A nanobody against a bacterial acyl carrier protein

The surface this nanobody covers on a bacterial acyl carrier protein runs from a helix into the loop that follows, mixing hydrophobic side chains, aspartates and exposed backbone. All structures here are predictions, and every effect on binding is computed from them rather than measured.

Target sequence: MPRLKEKKIMREKIISILSELRPEFDFSEPVNFIEEGMLDSFDIVTLVDTLDTEYDIVIDGIDIIPENFDSLDSIVRLLQKNGVNE

Starting nanobody, the first lead: QVQLVESGGGLVQAGGSLRLSCAASGFTSGVWRMEWYRQAPGKEREGVAEINKSGHGTRYADSVKGRFTISRDNAKNTVYLQMNSLKPEDTAVYYCNVINLLSFGDYEGYWGQGTQVTVSA

In silico complex, binder last:
Amino acid sequence: MPRLKEKKIMREKIISILSELRPEFDFSEPVNFIEEGMLDSFDIVTLVDTLDTEYDIVIDGIDIIPENFDSLDSIVRLLQKNGVNE
Amino acid sequence: QVQLVESGGGLVQAGGSLRLSCAASGFTSGVWRMEWYRQAPGKEREGVAEINKSGHGTRYADSVKGRFTISRDNAKNTVYLQMNSLKPEDTAVYYCNVINLLSFGDYEGYWGQGTQVTVSA
């Protein structure tokens, strides 16, 4: 129960971050954010900075690739790789 | 244009401490990450420590973890590396590096001139 609740909170926080960045899109939908053009290059730069700041992490430059930002699941896995979770 | 000036290097006995500084000027908009690298004679340049824009997210090479601390003062646009419990193997030229991310896999880096740290046995 606690792990499921925390995972839901992380997903909701990521959706909130993305929605502030691009309010015209629904990031809760199961689509590829990059292939659908929902995030451009400027958005990725801002998103990386926002994630670094919100979670007090340093995302490795080698991990700043489309595959790590193309869905909520991908972003969650990237954050978990950087120590964000329980 | 961004300019990086390192200082604080020198000769120190093993077990001693040094504090490196890197002052950045010409700072413009964008995403800035500040890093310390080092290069020992005959070796490739290696990452030592990284710090995010807020100053709270940090990462260290295993070889320096627990001995070195990276910090930054955003009011002075300066990054620091506090080096404690120094060992002869820490001898290297230390470089400040700032990375501005432009897109996926597309970034530009600004390098300082380097400052020599020599740790005698």

Numbering is sequential along each chain, with no antibody scheme. Mutations are always in the nanobody.

1. What do Leu102Ile and Gly105Gln do in CDR3? Leu102 grazes the target's Ser41 and Val45, while Gly105 makes a backbone hydrogen bond with Ile64. Predicted binding is improved, and this variant becomes the current lead. Gln105 keeps that bond, adds others to the backbone of the target's Gly61, Ile62 and Ile64, and rests against Ile65. Ile102 remains peripheral, so the glutamine probably matters more, although neither is tested alone.

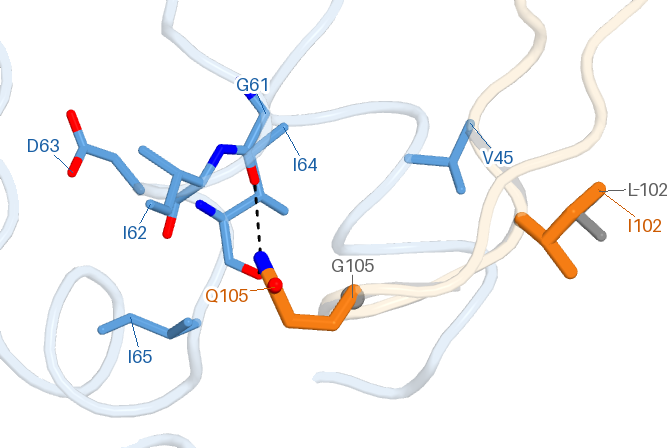
Gly105Gln and Leu102Ile near target Val45 and Gly61 to Ile65, with old side chains gray, new ones orange and target residues blue. Throughout, dashed lines are the polar contacts of just the one model drawn; a bond that most other predictions lack is treated as absent in the text.

2. How about Glu50Asp, Ile102Val, Ser103Asn and Phe104Tyr? Glu50 lies against the target's Val58, residues 102 and 103 skim Ser41 and Val45, and Phe104 fills a pocket of Ile34, Ile44, Ile64, Ile65, Pro66 and Phe69. Predicted binding is sharply reduced, and no reliable complex emerges. A hydroxyl in that oily pocket is one possible cause.

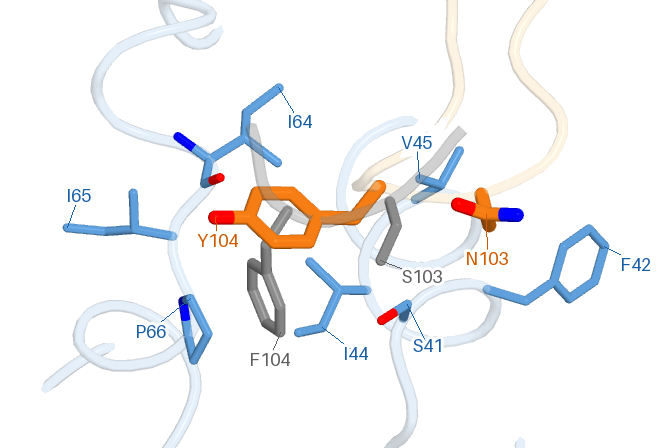
Phe104Tyr and Ser103Asn near target Ser41, Ile44, Ile64 and Pro66.

3. What follows from Ser54Asn and Gln105Glu? Ser54, in CDR2, brushes the target's Thr53, and Gln105 bonds to its loop backbone. The variant badly underperforms in silico, with no dependable placement. Glutamate cannot donate hydrogen bonds to backbone carbonyls as glutamine can, which may explain the loss.

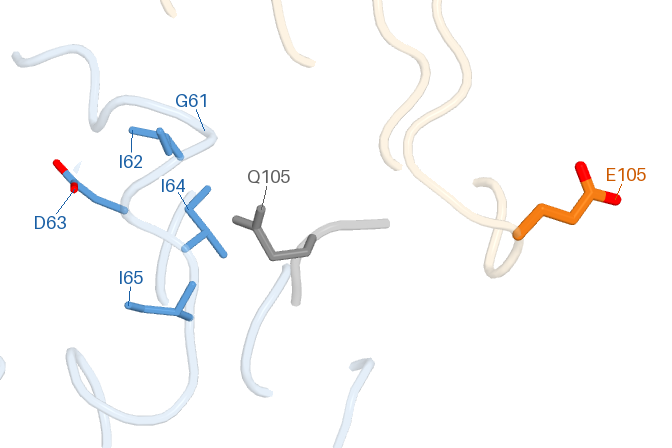
Gln105Glu laid onto the earlier pose, beside target Gly61 to Ile65.

4. What of Ile102Leu with Phe104Trp, changing a peripheral residue and the pocket's occupant? This is a poorer predicted binder. Trp104 gains a backbone hydrogen bond with the target's Ser41 but lacks the packing on Ile34, Ile64 and Phe69, and the binder's Leu101 lets go of Val48 and Ile64. The larger ring seems to fit less well.

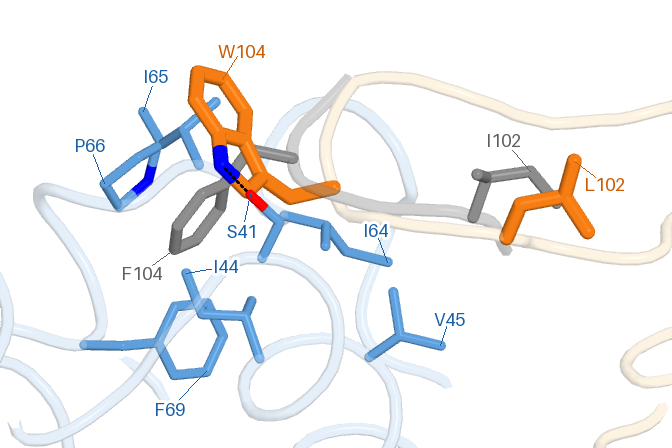
Phe104Trp and Ile102Leu near target Ser41, Ile44, Ile65 and Phe69.

5. How do Ile51Val and Tyr107Phe fare? Ile51 has no lasting target contact, while Tyr107 lies on the target's Gly61 and hydrogen-bonds to its backbone. The pair outperforms the current lead in silico and is carried forward. Phe107 keeps the packing without the bond, and the binder's Arg59 loses its bond to the Val58 backbone. These contacts do not explain the gain.

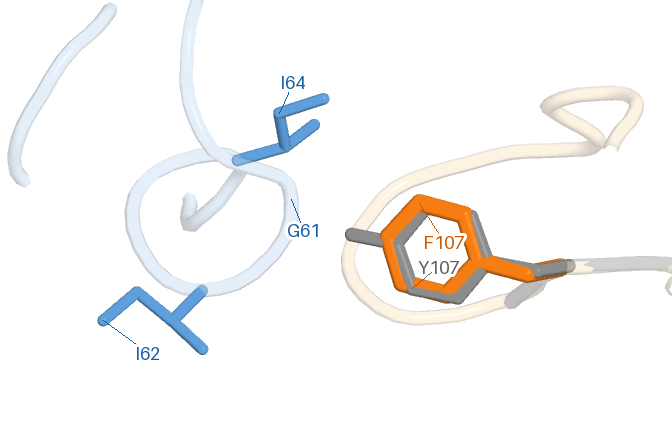
Tyr107Phe beside target Gly61, Ile62 and Ile64.

6. What happens with Glu50Lys and Lys53Thr in CDR2, where Glu50 touches the target's Val58 and Lys53 its Asp49? Predicted binding is greatly reduced. No trustworthy complex forms, leaving the cause unclear.

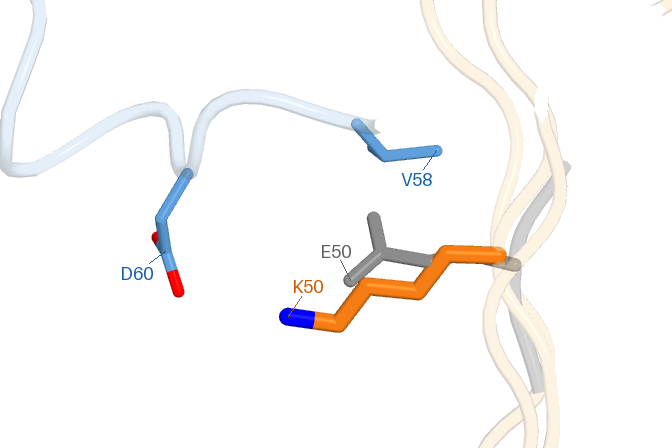
Glu50Lys near target Val58 and Asp60.

7. What do Lys53Asp, Ile102Asp, Ser103Gly and Phe104Leu bring? The old residues meet the target's Asp49, the Ser41 and Val45 rim, and the pocket. The result is a much poorer predicted binder with no settled position. New acids facing an acidic target could be responsible, as could an underfilled pocket.

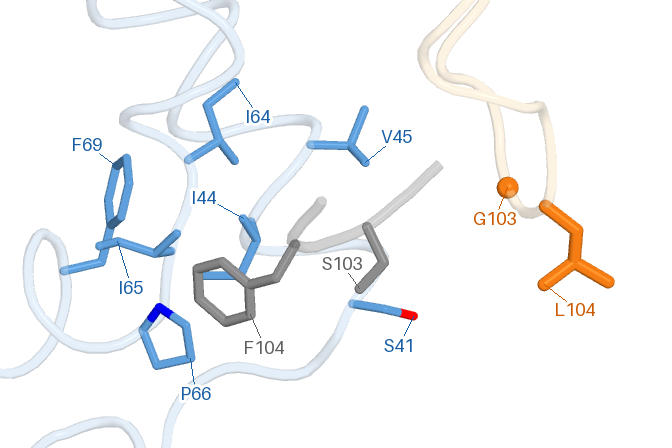
Phe104Leu and Ser103Gly laid onto the earlier pose, near target Ser41, Ile44 and Phe69.

8. Do Asn100Arg and Ser103Asp matter? Asn100 makes no steady target contact, and Ser103 only skims Ser41 and Val45. Predicted binding is essentially unchanged, so the current lead stays. Asp103 settles against the target's Ser41 and the binder's Arg59 regains its backbone bond, while Arg100 finds no partner. These additions apparently count for little here.

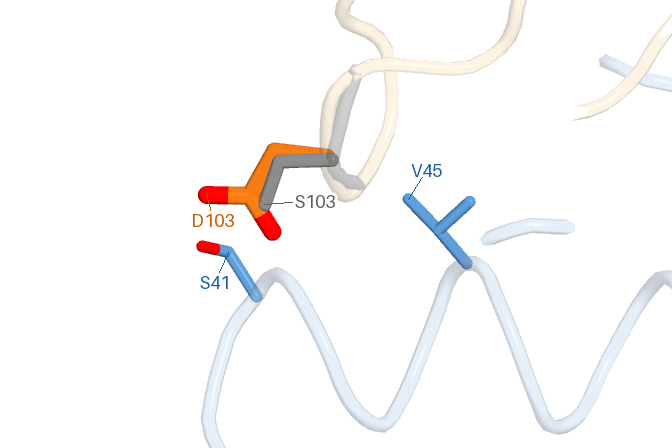
Ser103Asp beside target Ser41 and Val45.

9. What about Asn52Lys with Ser103Thr? The binder's Asn52 hydrogen-bonds to the backbone of the target's Asp52 and Ile57, while Ser103 sits at the rim. Predicted binding is steeply reduced, without a credible complex. Lysine complements the target's charge, but probably cannot reproduce the short amide's bonds.

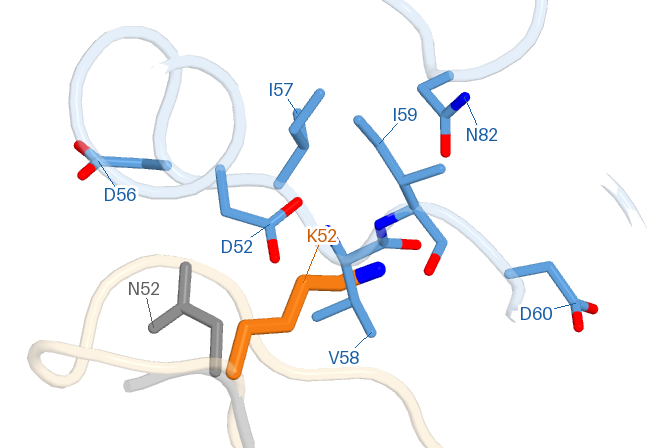
Asn52Lys laid onto the earlier pose, near target Asp52, Asp56 and Ile57.

10. And if Ser103Thr, at the rim, accompanies Phe104Asp, in the pocket? This variant underperforms severely in silico and cannot be placed reliably. Burying a charge among hydrophobic side chains is costly, making Asp104 the likelier cause.

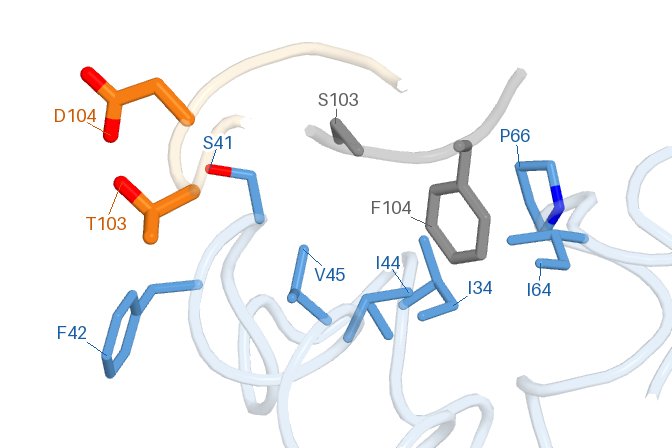
Phe104Asp and Ser103Thr laid onto the earlier pose, near target Ile34, Ile44 and Ile64.

11. What comes of combining Glu50Lys, Lys53Thr, Asn100Arg and Ser103Asp? The old residues respectively touch the target's Val58, touch Asp49, make no steady contact, and skim Ser41 and Val45. Predicted binding is improved, and all four enter the current lead. Thr53 hydrogen-bonds to Asp49, Asp103 rests on Ser41, and the binder's Val31 now meets Val45 and Asp49, though its Trp32 and Arg33 lose packing. Neither pair helped separately in variants 6 and 8, so the benefit seems to depend on the combination, for reasons the contacts leave open.

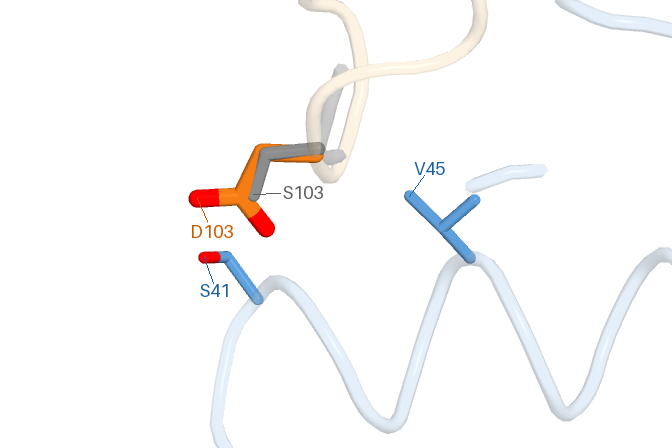
Ser103Asp near target Ser41 and Val45.

12. Where do Val51Gln and Ile102Phe lead? Val51 now just reaches the target's Val58, and Ile102 brushes Ser41 and Val45. Predicted binding is heavily reduced, with no convincing complex. Such light contacts offer little explanation, though larger side chains might disturb the binder's loops.

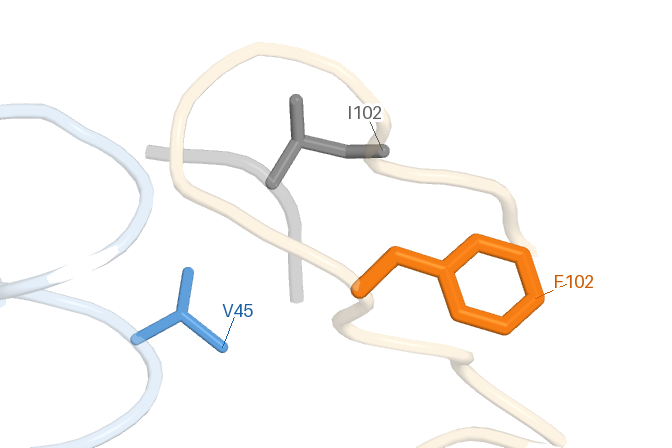
Ile102Phe laid onto the earlier pose, beside target Val45.

13. What is the effect of Ser54Met, Leu101Ile, Asp103Pro and Phe107Arg? Ser54 grazes the target's Thr53, Leu101 covers Val45, Val48 and Ile64, Asp103 meets Ser41, and Phe107 lies on Gly61 and Ile64. This is a far poorer predicted binder, and it docks differently. Met54 reaches the target's Glu20 and Thr46, while Arg107 forms a salt bridge with Asp52. Proline and the lost aromatic ring may reshape CDR3.

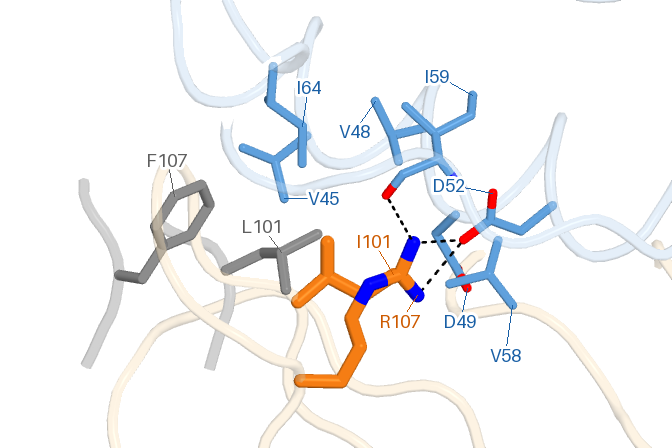
Leu101Ile and Phe107Arg near target Val45, Asp49, Asp52 and Ile59.

14. How does the design respond to Ile102Leu at the rim and Phe104Ile in the pocket? It underperforms by a wide margin in silico, and its placement is uncertain. The starting design accommodates Leu102, so suspicion falls on Ile104, which is hydrophobic but lacks the ring's reach.

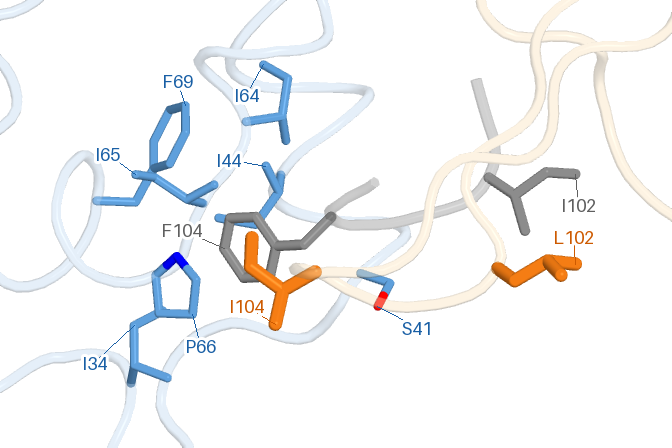
Phe104Ile and Ile102Leu near target Ile34, Ile44, Ile64 and Phe69.

15. What do Thr53Ile and Leu101Ile change? Thr53 hydrogen-bonds to the target's Asp49, and Leu101 covers Val45, Val48 and Ile64. Predicted binding is strongly reduced, with no reliable docking. Losing the hydroxyl may hurt, as may branching closer to the backbone at 101.

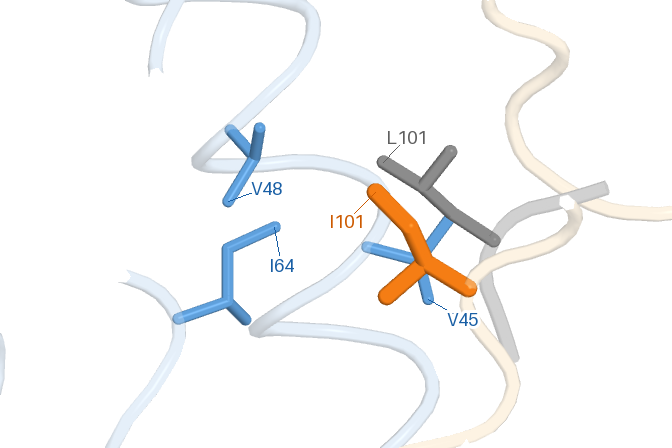
Leu101Ile beside target Val45, Val48 and Ile64.

16. What results from Asn52Gly and Gln105Glu, at two positions that bond to target backbone? The variant is a much poorer predicted binder. Gly52 merely brushes the target's Val58, while Glu105 keeps only its main-chain bond and Ile65 packing, and sits near the like-charged Glu67. Lost hydrogen bonds and repulsion plausibly outweigh a salt bridge gained between the binder's Arg59 and the target's Asp60.

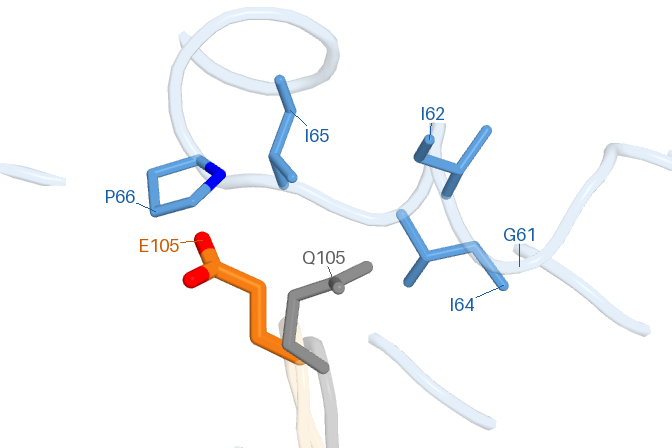
Gln105Glu near target Gly61, Ile64 and Ile65.

17. Do Val31Tyr and Asp103Asn make a difference? Val31, in CDR1, touches the target's Val45 and Asp49, and Asp103 touches Ser41. Predicted binding is about the same, and neither mutation is kept. Both new residues retain those partners, suggesting some latitude at these positions.

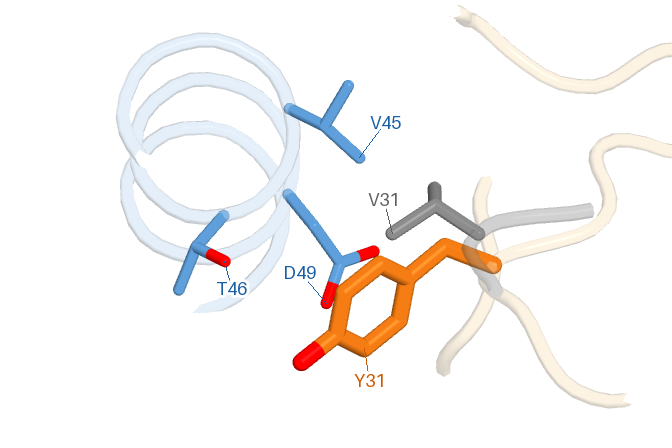
Val31Tyr near target Val45, Thr46 and Asp49.

18. What about Val51Leu, Asn52Phe, Thr53Val and Phe104Leu? Val51 grazes the target's Val58, Asn52 and Thr53 supply hydrogen bonds, and Phe104 occupies the pocket. Predicted binding is drastically reduced, and no dependable complex appears. Removing polar anchors while shrinking the pocket residue offers several possible causes.

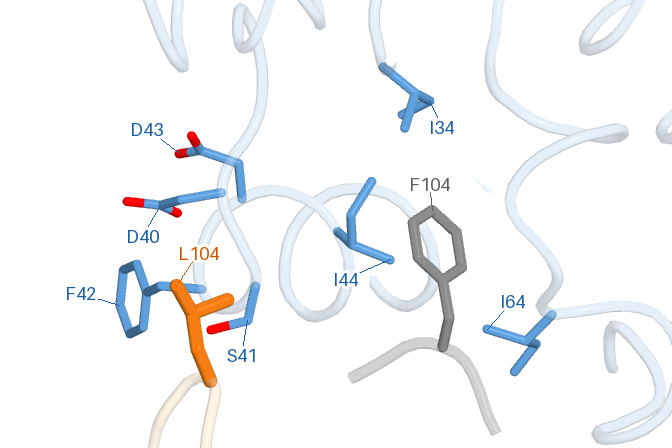
Phe104Leu laid onto the earlier pose, near target Ile34, Ile44 and Ile64.

The best design is variant 11, a far better predicted binder than the start, with a confidently modelled interface. It carries Glu50Lys, Ile51Val, Lys53Thr, Asn100Arg, Leu102Ile, Ser103Asp, Gly105Gln and Tyr107Phe.

Final sequence: QVQLVESGGGLVQAGGSLRLSCAASGFTSGVWRMEWYRQAPGKEREGVAKVNTSGHGTRYADSVKGRFTISRDNAKNTVYLQMNSLKPEDTAVYYCNVIRLIDFQDFEGYWGQGTQVTVSA

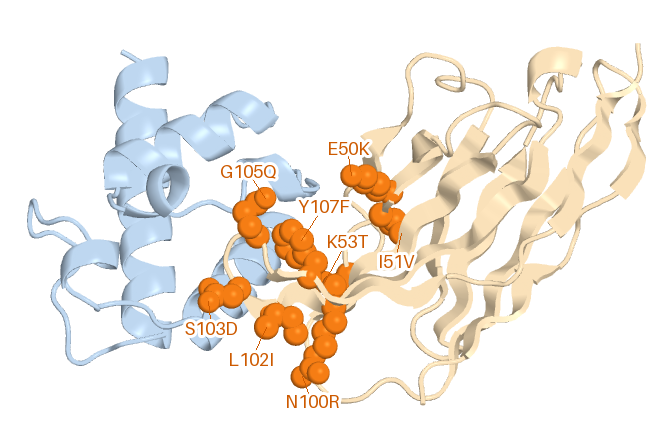
The whole final complex, with the target pale blue, the binder pale orange and side chains that differ from the start as orange spheres.

So what does this target want? The predictions favor a hydrophobic center in CDR3: Phe104 in the pocket, Leu101 over the target's Val45, Val48 and Ile64, and Phe107 against Gly61 and Ile64. Around it they favor hydrogen bonds to exposed target backbone, from the amides of Asn52 and Gln105 and from Arg33 and Arg59. The binder's Arg33 also pairs with the target's Asp52, and its Thr53, in the right combination, bonds to Asp49. Positions 31 and 103 appear more forgiving.

The predictions argue against replacing Phe104 or Asn52, putting isoleucine at 101, or placing an acid at 105. Each of these came with other mutations, so the individual blame remains an inference.